# Designing a minibinder against a collagen-like protein

Our target was a collagen-like protein from Bacillales, possibly a single domain of it.

Target sequence: MNYYNSHSNRGCNKCNSHTCSCKIKCEVPRVSIGPFRASESAGSTSTTTATCGLCEYGYIYNLTPQTVAIEADVLFDSNGIITPGITHTPGASQITVINPGDYEVTFSVSGTEPNQFGLFINGLPVAGTIYGSGAGTQQNNGQAIISIAANDVLTLRNHSSAAAVGLASVIGGTQANVNASIVIKMLNRNG

Starting minibinder: DMRYSPEQLRSIARRMEAQDLGYDDLEAYYERLRADMRRSGREDDELAREVLRRIEARMRELAQ

Predicted complex (target, then binder):
Amino acid sequence: MNYYNSHSNRGCNKCNSHTCSCKIKCEVPRVSIGPFRASESAGSTSTTTATCGLCEYGYIYNLTPQTVAIEADVLFDSNGIITPGITHTPGASQITVINPGDYEVTFSVSGTEPNQFGLFINGLPVAGTIYGSGAGTQQNNGQAIISIAANDVLTLRNHSSAAAVGLASVIGGTQANVNASIVIKMLNRNG
Amino acid sequence: DMRYSPEQLRSIARRMEAQDLGYDDLEAYYERLRADMRRSGREDDELAREVLRRIEARMRELAQ
Repeated sequence: MNYYNSHSNRGCNKCNSHTCSCKIKCEVPRVSIGPFRASESAGSTSTTTATCGLCEYGYIYNLTPQTVAIEADVLFDSNGIITPGITHTPGASQITVINPGDYEVTFSVSGTEPNQFGLFINGLPVAGTIYGSGAGTQQNNGQAIISIAANDVLTLRNHSSAAAVGLASVIGGTQANVNASIVIKMLNRNG
Repeated sequence: DMRYSPEQLRSIARRMEAQDLGYDDLEAYYERLRADMRRSGREDDELAREVLRRIEARMRELAQ
């Protein structure tokens, strides 16, 4: 049975996501007052076998030097942990998202010039995702919650900057550094 | 350049309807989509042509 006793969007006994595509209903802990100490987790009624955690996520990043022309997409040479529903070929700009849903997307760009970067779906800009850095050594971090349809392609673009933007390696130290990255996490499955 | 599948083209159309894009963003996307169609030999793809027509119509509205 897939019901119960959920009185809030929180308190799932293993999964902190209220929108997980696994077939778990999040359960509100039952608080017992008085002599009974039945914990709020003792009455779990999950009838699905979803394990906790987000169902889709990925970490995609770039280590090698790159110059990103105005209106060009960032190339990512590396994949970290990535689930099967999110695909990226190292060296490509394109991140394909197979399962439709609402996703949290964050990005970081260590540009050598002042810059603006934004998120694009199938080459179309996503409203409200242009983030800027006013100085070449200032990190550009952006985040958004965006609706992504099945098999949409996500890219990160040097959008509306005044110039091409350098992504350098070995900045401020002796190790190769990540100079551009995306983290994507499914918050809600829509389909 | 990416070849857009029919599913992706429908997604593009839906996103354009959901967002209020400005003239410059529409024009840039229009030219990129046309170029991609030309490179991929898909100039007669009816769904892609419909997307282009919707972009043109929106651009004309914004130019008034």

Every structure and verdict here came from computer prediction, and no affinity was measured.

## Trial 1

We began with p.Ser11Tyr/p.Ile12Lys/p.Arg32Asp in the binder. Ser11 had hydrogen-bonded to the target's Asp152, and Ile12 had rested against its Asn122. Arg32 had bonded to the backbone of target Glu71, close to the like-charged Arg157.

Predicted affinity fell sharply relative to the incumbent, our best design so far, which here was the starting sequence. No reliable binding arrangement emerged. Crowding from tyrosine or a partly buried lysine charge may have contributed.

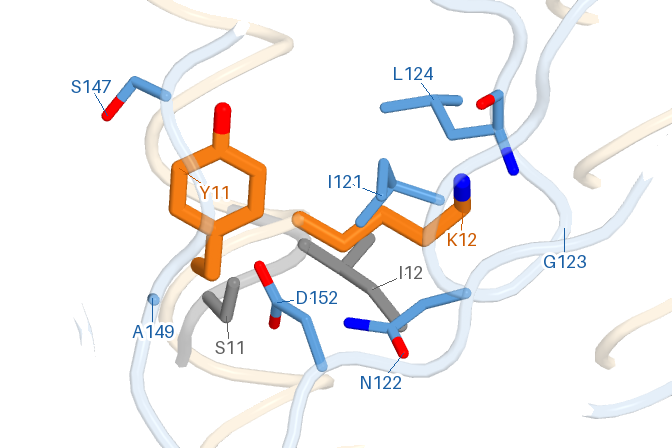
Here p.Ser11Tyr/p.Ile12Lys is overlaid on the incumbent's pose near target Asn122 and Asp152, with old side chains gray, new ones orange and target residues blue. Each close-up shows one of several predicted models, with close polar atoms joined by dashes; the discussion ignores those that don't recur across predictions.

## Trial 2

Next came p.Ile12Thr/p.Gln19Met/p.Tyr29Arg. Ile12 had touched target Asn122, and Gln19 had hydrogen-bonded to the target backbone at Pro125 and Ala127. Tyr29 had covered target Gly123 and Leu124 while bonding to the Asn122 backbone.

The variant showed a large predicted loss against the incumbent and could not be placed confidently. Putting a charge where an aromatic ring had covered a nonpolar surface was one plausible cause.

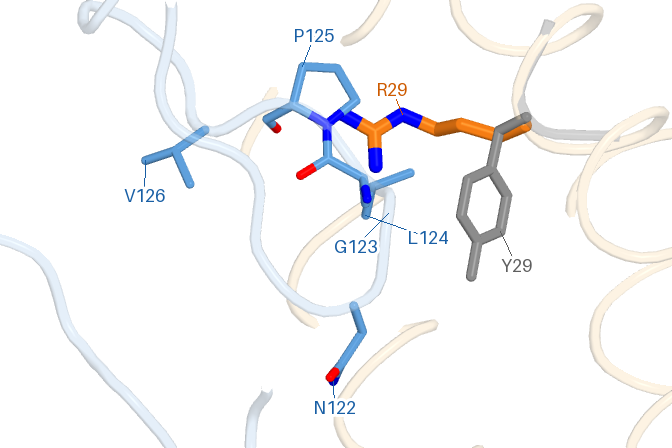
The p.Tyr29Arg mutation is overlaid on the incumbent's pose beside target Gly123 and Leu124.

## Trial 3

In p.Met16Arg/p.Gln19Asp/p.Tyr29Arg, Met16 and Tyr29 had both leaned on target Leu124, while Gln19 had bonded to the backbone just beyond it.

With these mutations, modelled binding weakened greatly, and the pose was uncertain. Three new charges around a leucine and its neighbors probably suited that surface poorly, though we could not separate their effects.

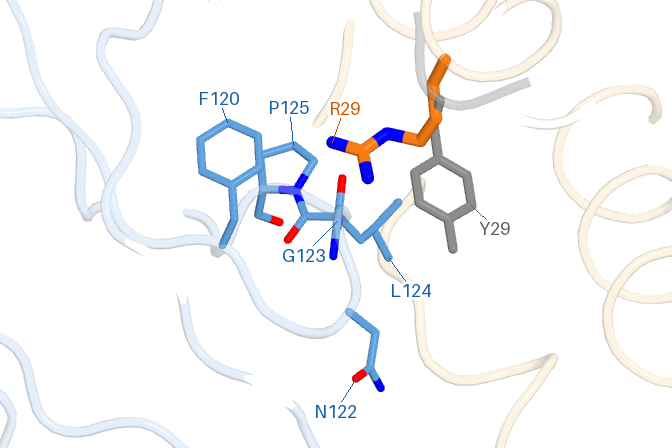
The p.Tyr29Arg mutation is overlaid on the incumbent's pose near target Phe120, Gly123 and Leu124.

## Trial 4

The single mutation p.Asp20Pro changed the loop after the binder's first helix, where Asp20 had made no lasting target contact.

Predicted affinity was about level, and the incumbent stayed. Pro20 only grazed target Ala127, so this position apparently tolerated a rigid residue while contributing little.

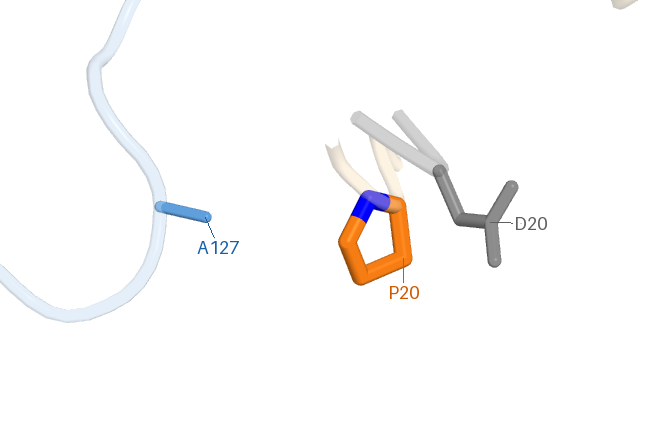
The p.Asp20Pro mutation appears beside target Ala127.

## Trial 5

With p.Met16Ile, we returned to the first helix, where Met16 had packed against target Leu124.

The binder showed a predicted gain in affinity and became the incumbent. Yet Ile16 made only light contact with Leu124, so the contacts did not explain the gain. Perhaps a less flexible hydrophobic side chain suited the spot.

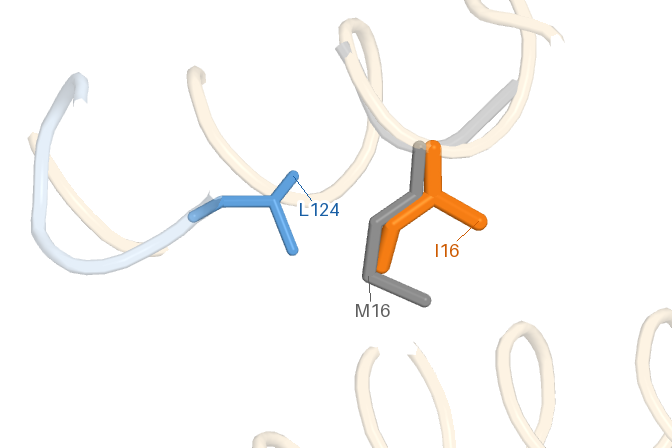
The p.Met16Ile mutation appears beside target Leu124.

## Trial 6

On that background came p.Ile12Gly/p.Ile55Val. Ile12 had lain against target Asn122, while Ile55, in the third helix, had no steady target contact.

With this pair, modelled binding improved, and both mutations were carried forward. Gly12 merely brushed target Asn122 and Leu124, and Val55 stayed off the interface. Elsewhere, binder Arg3 gained a salt bridge to target Asp73, Tyr4 gained packing and a backbone hydrogen bond at target Gly123, and Tyr29 lost its bond to Asn122. The binder may have settled differently, but neither mutation could be credited alone.

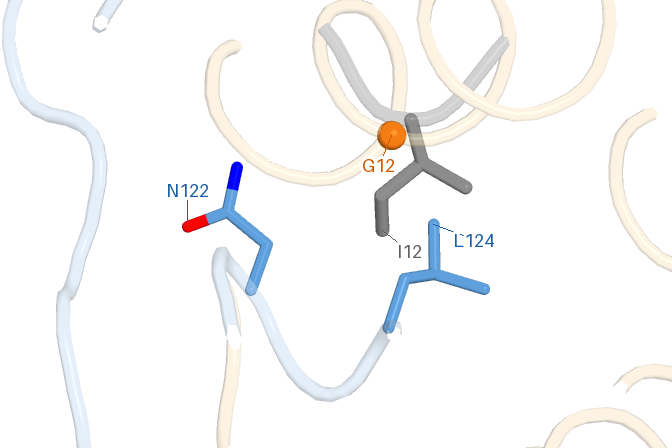
The p.Ile12Gly mutation appears beside target Asn122 and Leu124.

## Trial 7

Then came p.Ser11Asn/p.Gln19Lys/p.Tyr29Leu. Ser11 had bonded to target Asp152, Gln19 to the backbone of target Pro125 and Ala127, and Tyr29 had covered target Gly123 and Leu124.

Computed affinity dropped far below the incumbent's, with no dependable pose. Asparagine might have fitted the serine's space poorly, or leucine might have been an inadequate substitute for a flat ring.

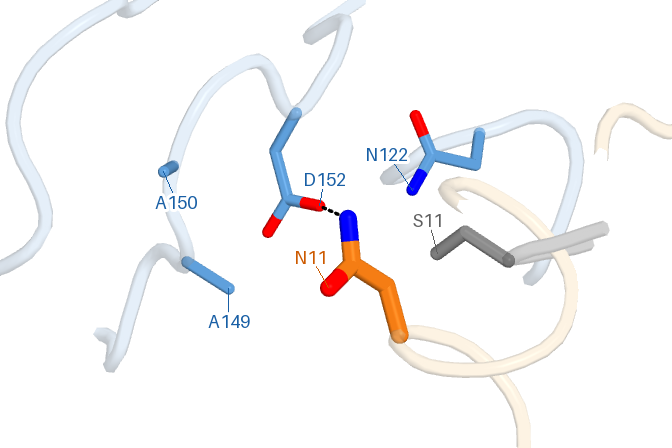
The p.Ser11Asn mutation appears near target Ala149 and Asp152.

## Trial 8

The pair p.Glu7Ile/p.Asp25Ser replaced two acidic residues. Glu7 had touched and hydrogen-bonded to target Asn151, and Asp25 had rested on target Pro125.

The binder suffered a large predicted loss, and its placement was unresolved. Isoleucine's side chain cannot hydrogen-bond, and serine offers less packing surface, so either change could have mattered.

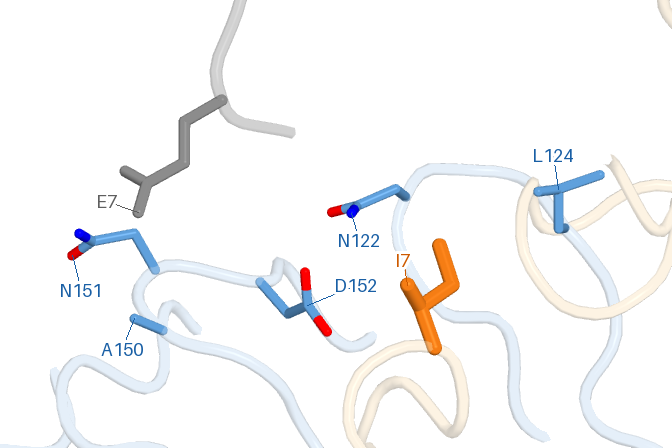
The p.Glu7Ile mutation is overlaid on the incumbent's pose near target Ala150 and Asn151.

## Trial 9

In p.Arg14Met/p.Arg15Asn/p.Tyr29Phe, Arg14 had no regular target partner, and Tyr29 had covered target Gly123 and Leu124. Arg15 had packed on target Ile121 and Leu124, bonded to the Ser147 backbone and formed a salt bridge with Asp152.

With these changes, binding was predicted to weaken severely, and no convincing complex formed. Suspicion fell mainly on position 15, since asparagine has neither arginine's reach nor its charge.

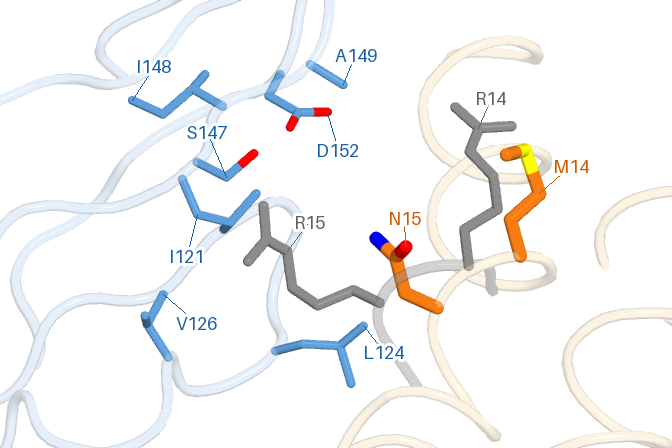
Here p.Arg14Met/p.Arg15Asn is overlaid on the incumbent's pose near target Ile121, Ser147 and Asp152.

## Trial 10

Next was p.Tyr4Gln/p.Arg14Val. Tyr4 had lain across target Asn122 and Gly123, bonding to the latter's backbone, while Arg14 had no steady contact.

Predicted affinity decreased steeply from the incumbent's, leaving no trustworthy pose. Losing the ring probably cost packing, although valine, a poor helix former, could also have unsettled the first helix.

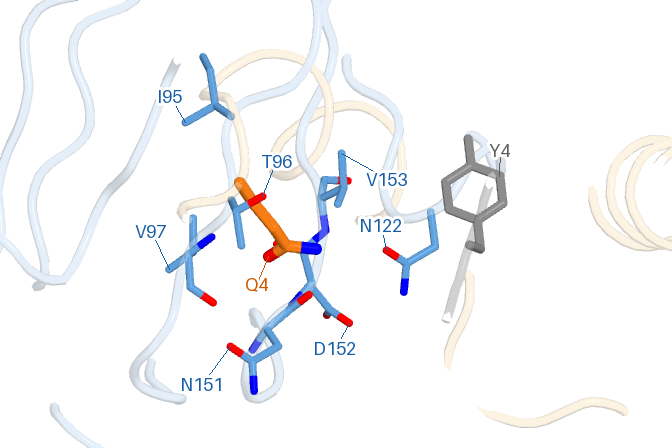
The p.Tyr4Gln mutation is overlaid on the incumbent's pose near target Asn122 and Val153.

## Trial 11

The combination p.Arg3Gly/p.Ser11Phe/p.Arg15Leu changed three partners of the target's aspartates. Arg3 had paired with Asp73, while Ser11 and Arg15 had both engaged Asp152.

This variant showed a heavy computed loss and could not be positioned reliably. Two nonpolar side chains would have left Asp152 without its polar partners, a likely penalty.

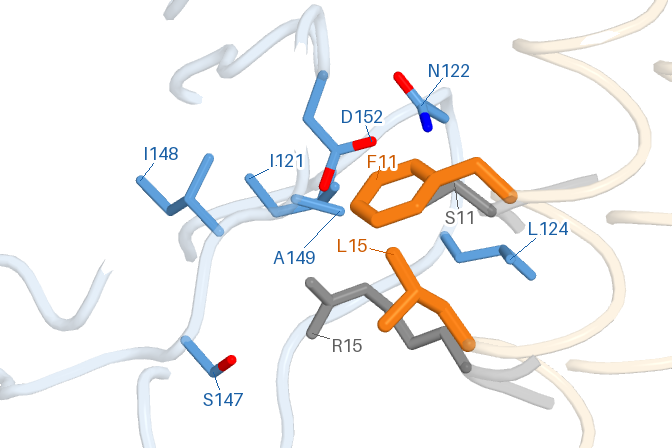
Here p.Ser11Phe/p.Arg15Leu is overlaid on the incumbent's pose around target Ile121 and Asp152.

## Trial 12

In p.Glu7Ser/p.Gln19Met/p.Leu21Ile, Glu7 had bonded to target Asn151 and Gln19 to the target backbone at Pro125 and Ala127. Leu21 had lightly touched target Leu124 and Pro125.

With this trio, modelled binding weakened greatly, and the pose remained in doubt. Serine was probably too short to reach Asn151, and methionine could not reproduce glutamine's hydrogen bonds.

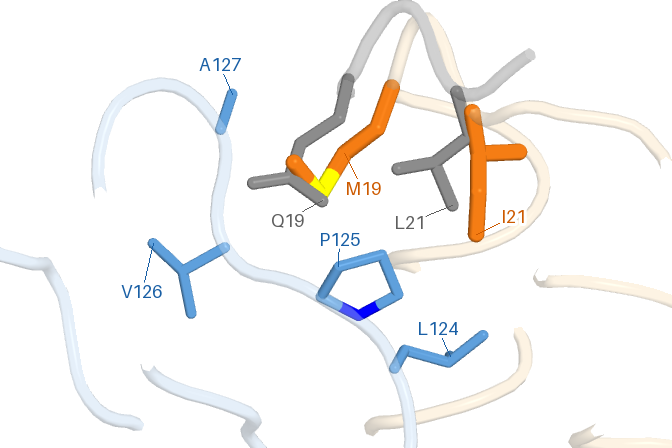
Here p.Gln19Met/p.Leu21Ile appears beside target Leu124, Pro125 and Ala127.

## Trial 13

Then came p.Tyr4Trp/p.Gln8Glu/p.Leu21Glu. Tyr4 had covered target Asn122 and Gly123, Gln8 had hydrogen-bonded with target Asn122 and the Asn151 backbone, and Leu21 had skimmed target Leu124 and Pro125.

Expected affinity fell far below the incumbent's, without a credible pose. Glutamate lacks glutamine's hydrogen-bond donor and would suit a nonpolar patch badly at position 21. Tryptophan's bulk was another possible cause.

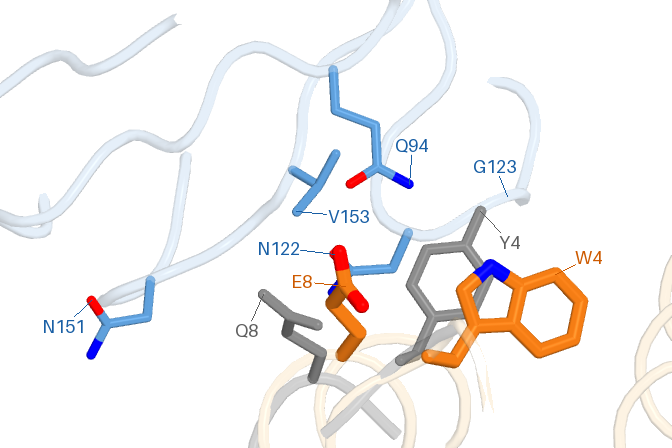
Here p.Tyr4Trp/p.Gln8Glu is overlaid on the incumbent's pose near target Asn122 and Asn151.

## Trial 14

The lone mutation p.Glu7Asp shortened a side chain that had packed against and bonded to target Asn151.

The binder showed a predicted loss relative to the incumbent. Asp7 kept the charge but made no lasting target contact, suggesting that this position depended on reach.

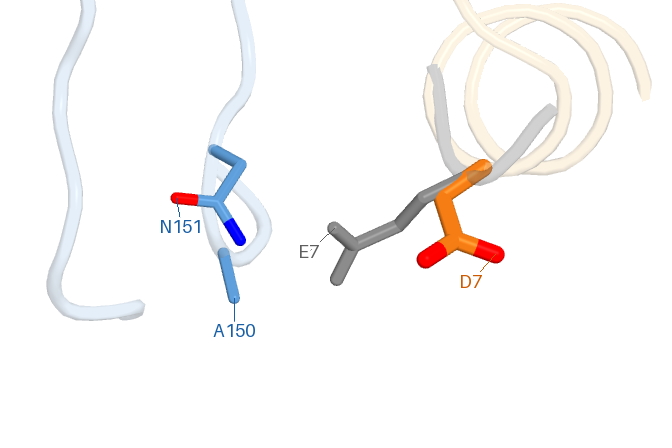
The p.Glu7Asp mutation appears beside target Ala150 and Asn151.

## Trial 15

In p.Arg3Asp/p.Gln8Asn, Arg3 had formed the salt bridge with target Asp73, and Gln8 had linked target Asn122 and Asn151.

With both changes, predicted binding weakened sharply. Asp3 touched Asn122 but sat near the like-charged Asp73. Asn8 held on to Asn122 while losing the bond to the Asn151 backbone, and binder Tyr4 lost its contacts with target Asn122 and Gly123. Repulsion and shortened reach may have acted together.

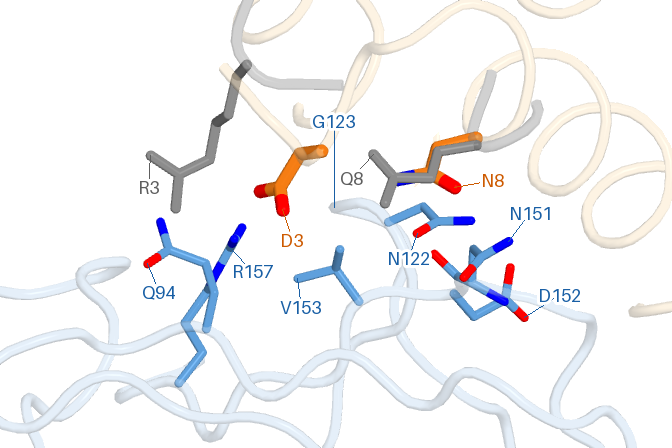
Here p.Arg3Asp/p.Gln8Asn appears near target Asn122 and Asn151.

## Trial 16

The pair p.Glu7Asp/p.Gln8Leu altered both residues that had hydrogen-bonded to target Asn151.

Computed affinity decreased greatly, and no well-defined pose remained. Since Asp7 alone had been less damaging, Leu8 appeared to add to the loss, probably because its side chain could not bond to the target backbone.

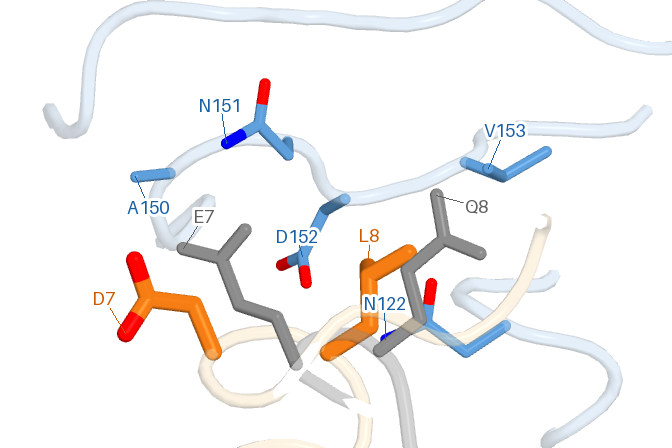
Here p.Glu7Asp/p.Gln8Leu appears near target Asn122 and Asn151.

## Trial 17

With p.Gly12Ile/p.Leu21Ile/p.Tyr29Phe, position 12 regained its original residue. Gly12 had grazed target Asn122 and Leu124, Leu21 had grazed target Leu124 and Pro125, and Tyr29 had covered target Gly123 and Leu124.

The binder showed a predicted gain and replaced the incumbent. Both isoleucines now packed against the residues their predecessors had only brushed, and Phe29 preserved the ring's contacts. Binder Tyr4 shifted its hydrogen bond to the Asn122 backbone and left Gly123, while the Arg3 salt bridge disappeared.

Closer packing around Leu124 plausibly explained the gain, though no mutation was isolated. The presence of Ile21 and Phe29 here also suggested that their companion mutations had driven the losses in trials 12 and 9.

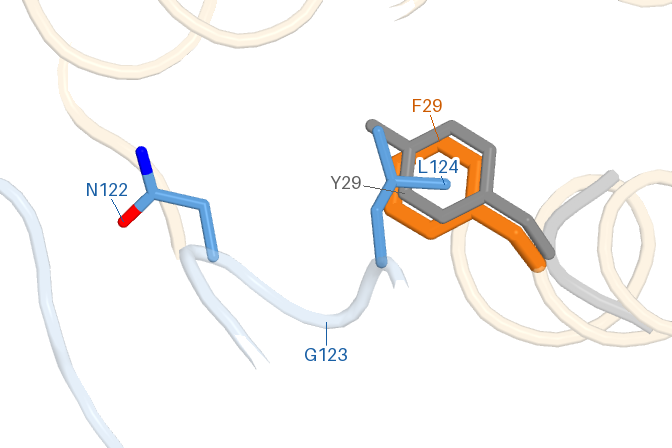
The p.Tyr29Phe mutation appears beside target Asn122, Gly123 and Leu124.

## What the predictions favored

That design was the overall best, with a confidently modelled interface and far better predicted binding than the start. It carried p.Met16Ile/p.Leu21Ile/p.Tyr29Phe/p.Ile55Val.

Final sequence: DMRYSPEQLRSIARRIEAQDIGYDDLEAFYERLRADMRRSGREDDELAREVLRRVEARMRELAQ

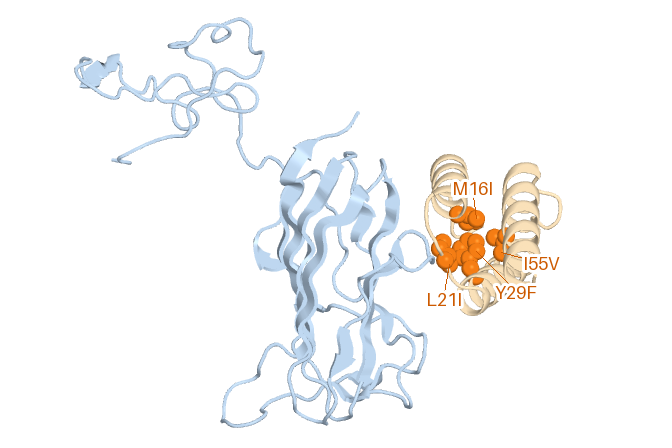
The final complex shows the target in pale blue, the binder in pale orange and side chains differing from the start as orange spheres.

The predictions favored a hydrophobic cluster around target Leu124, supplied by binder Ile12, Ile16, Ile21 and Phe29. Position 12 had also accepted glycine, and position 29 did not need a hydroxyl. At the edges, binder Tyr4 lay against target Asn122, while Asp25 touched target Pro125 and bonded to His159.

Beside that cluster, they favored polar side chains of the right length: Glu7 and Gln8 reaching target Asn151, and a small Ser11 and a long, positive Arg15 meeting target Asp152. The evidence was most direct at position 7, because the others changed only in combinations.

The predictions argued against shortening these polar side chains, making them nonpolar, enlarging position 11 or placing charges in the cluster around Leu124.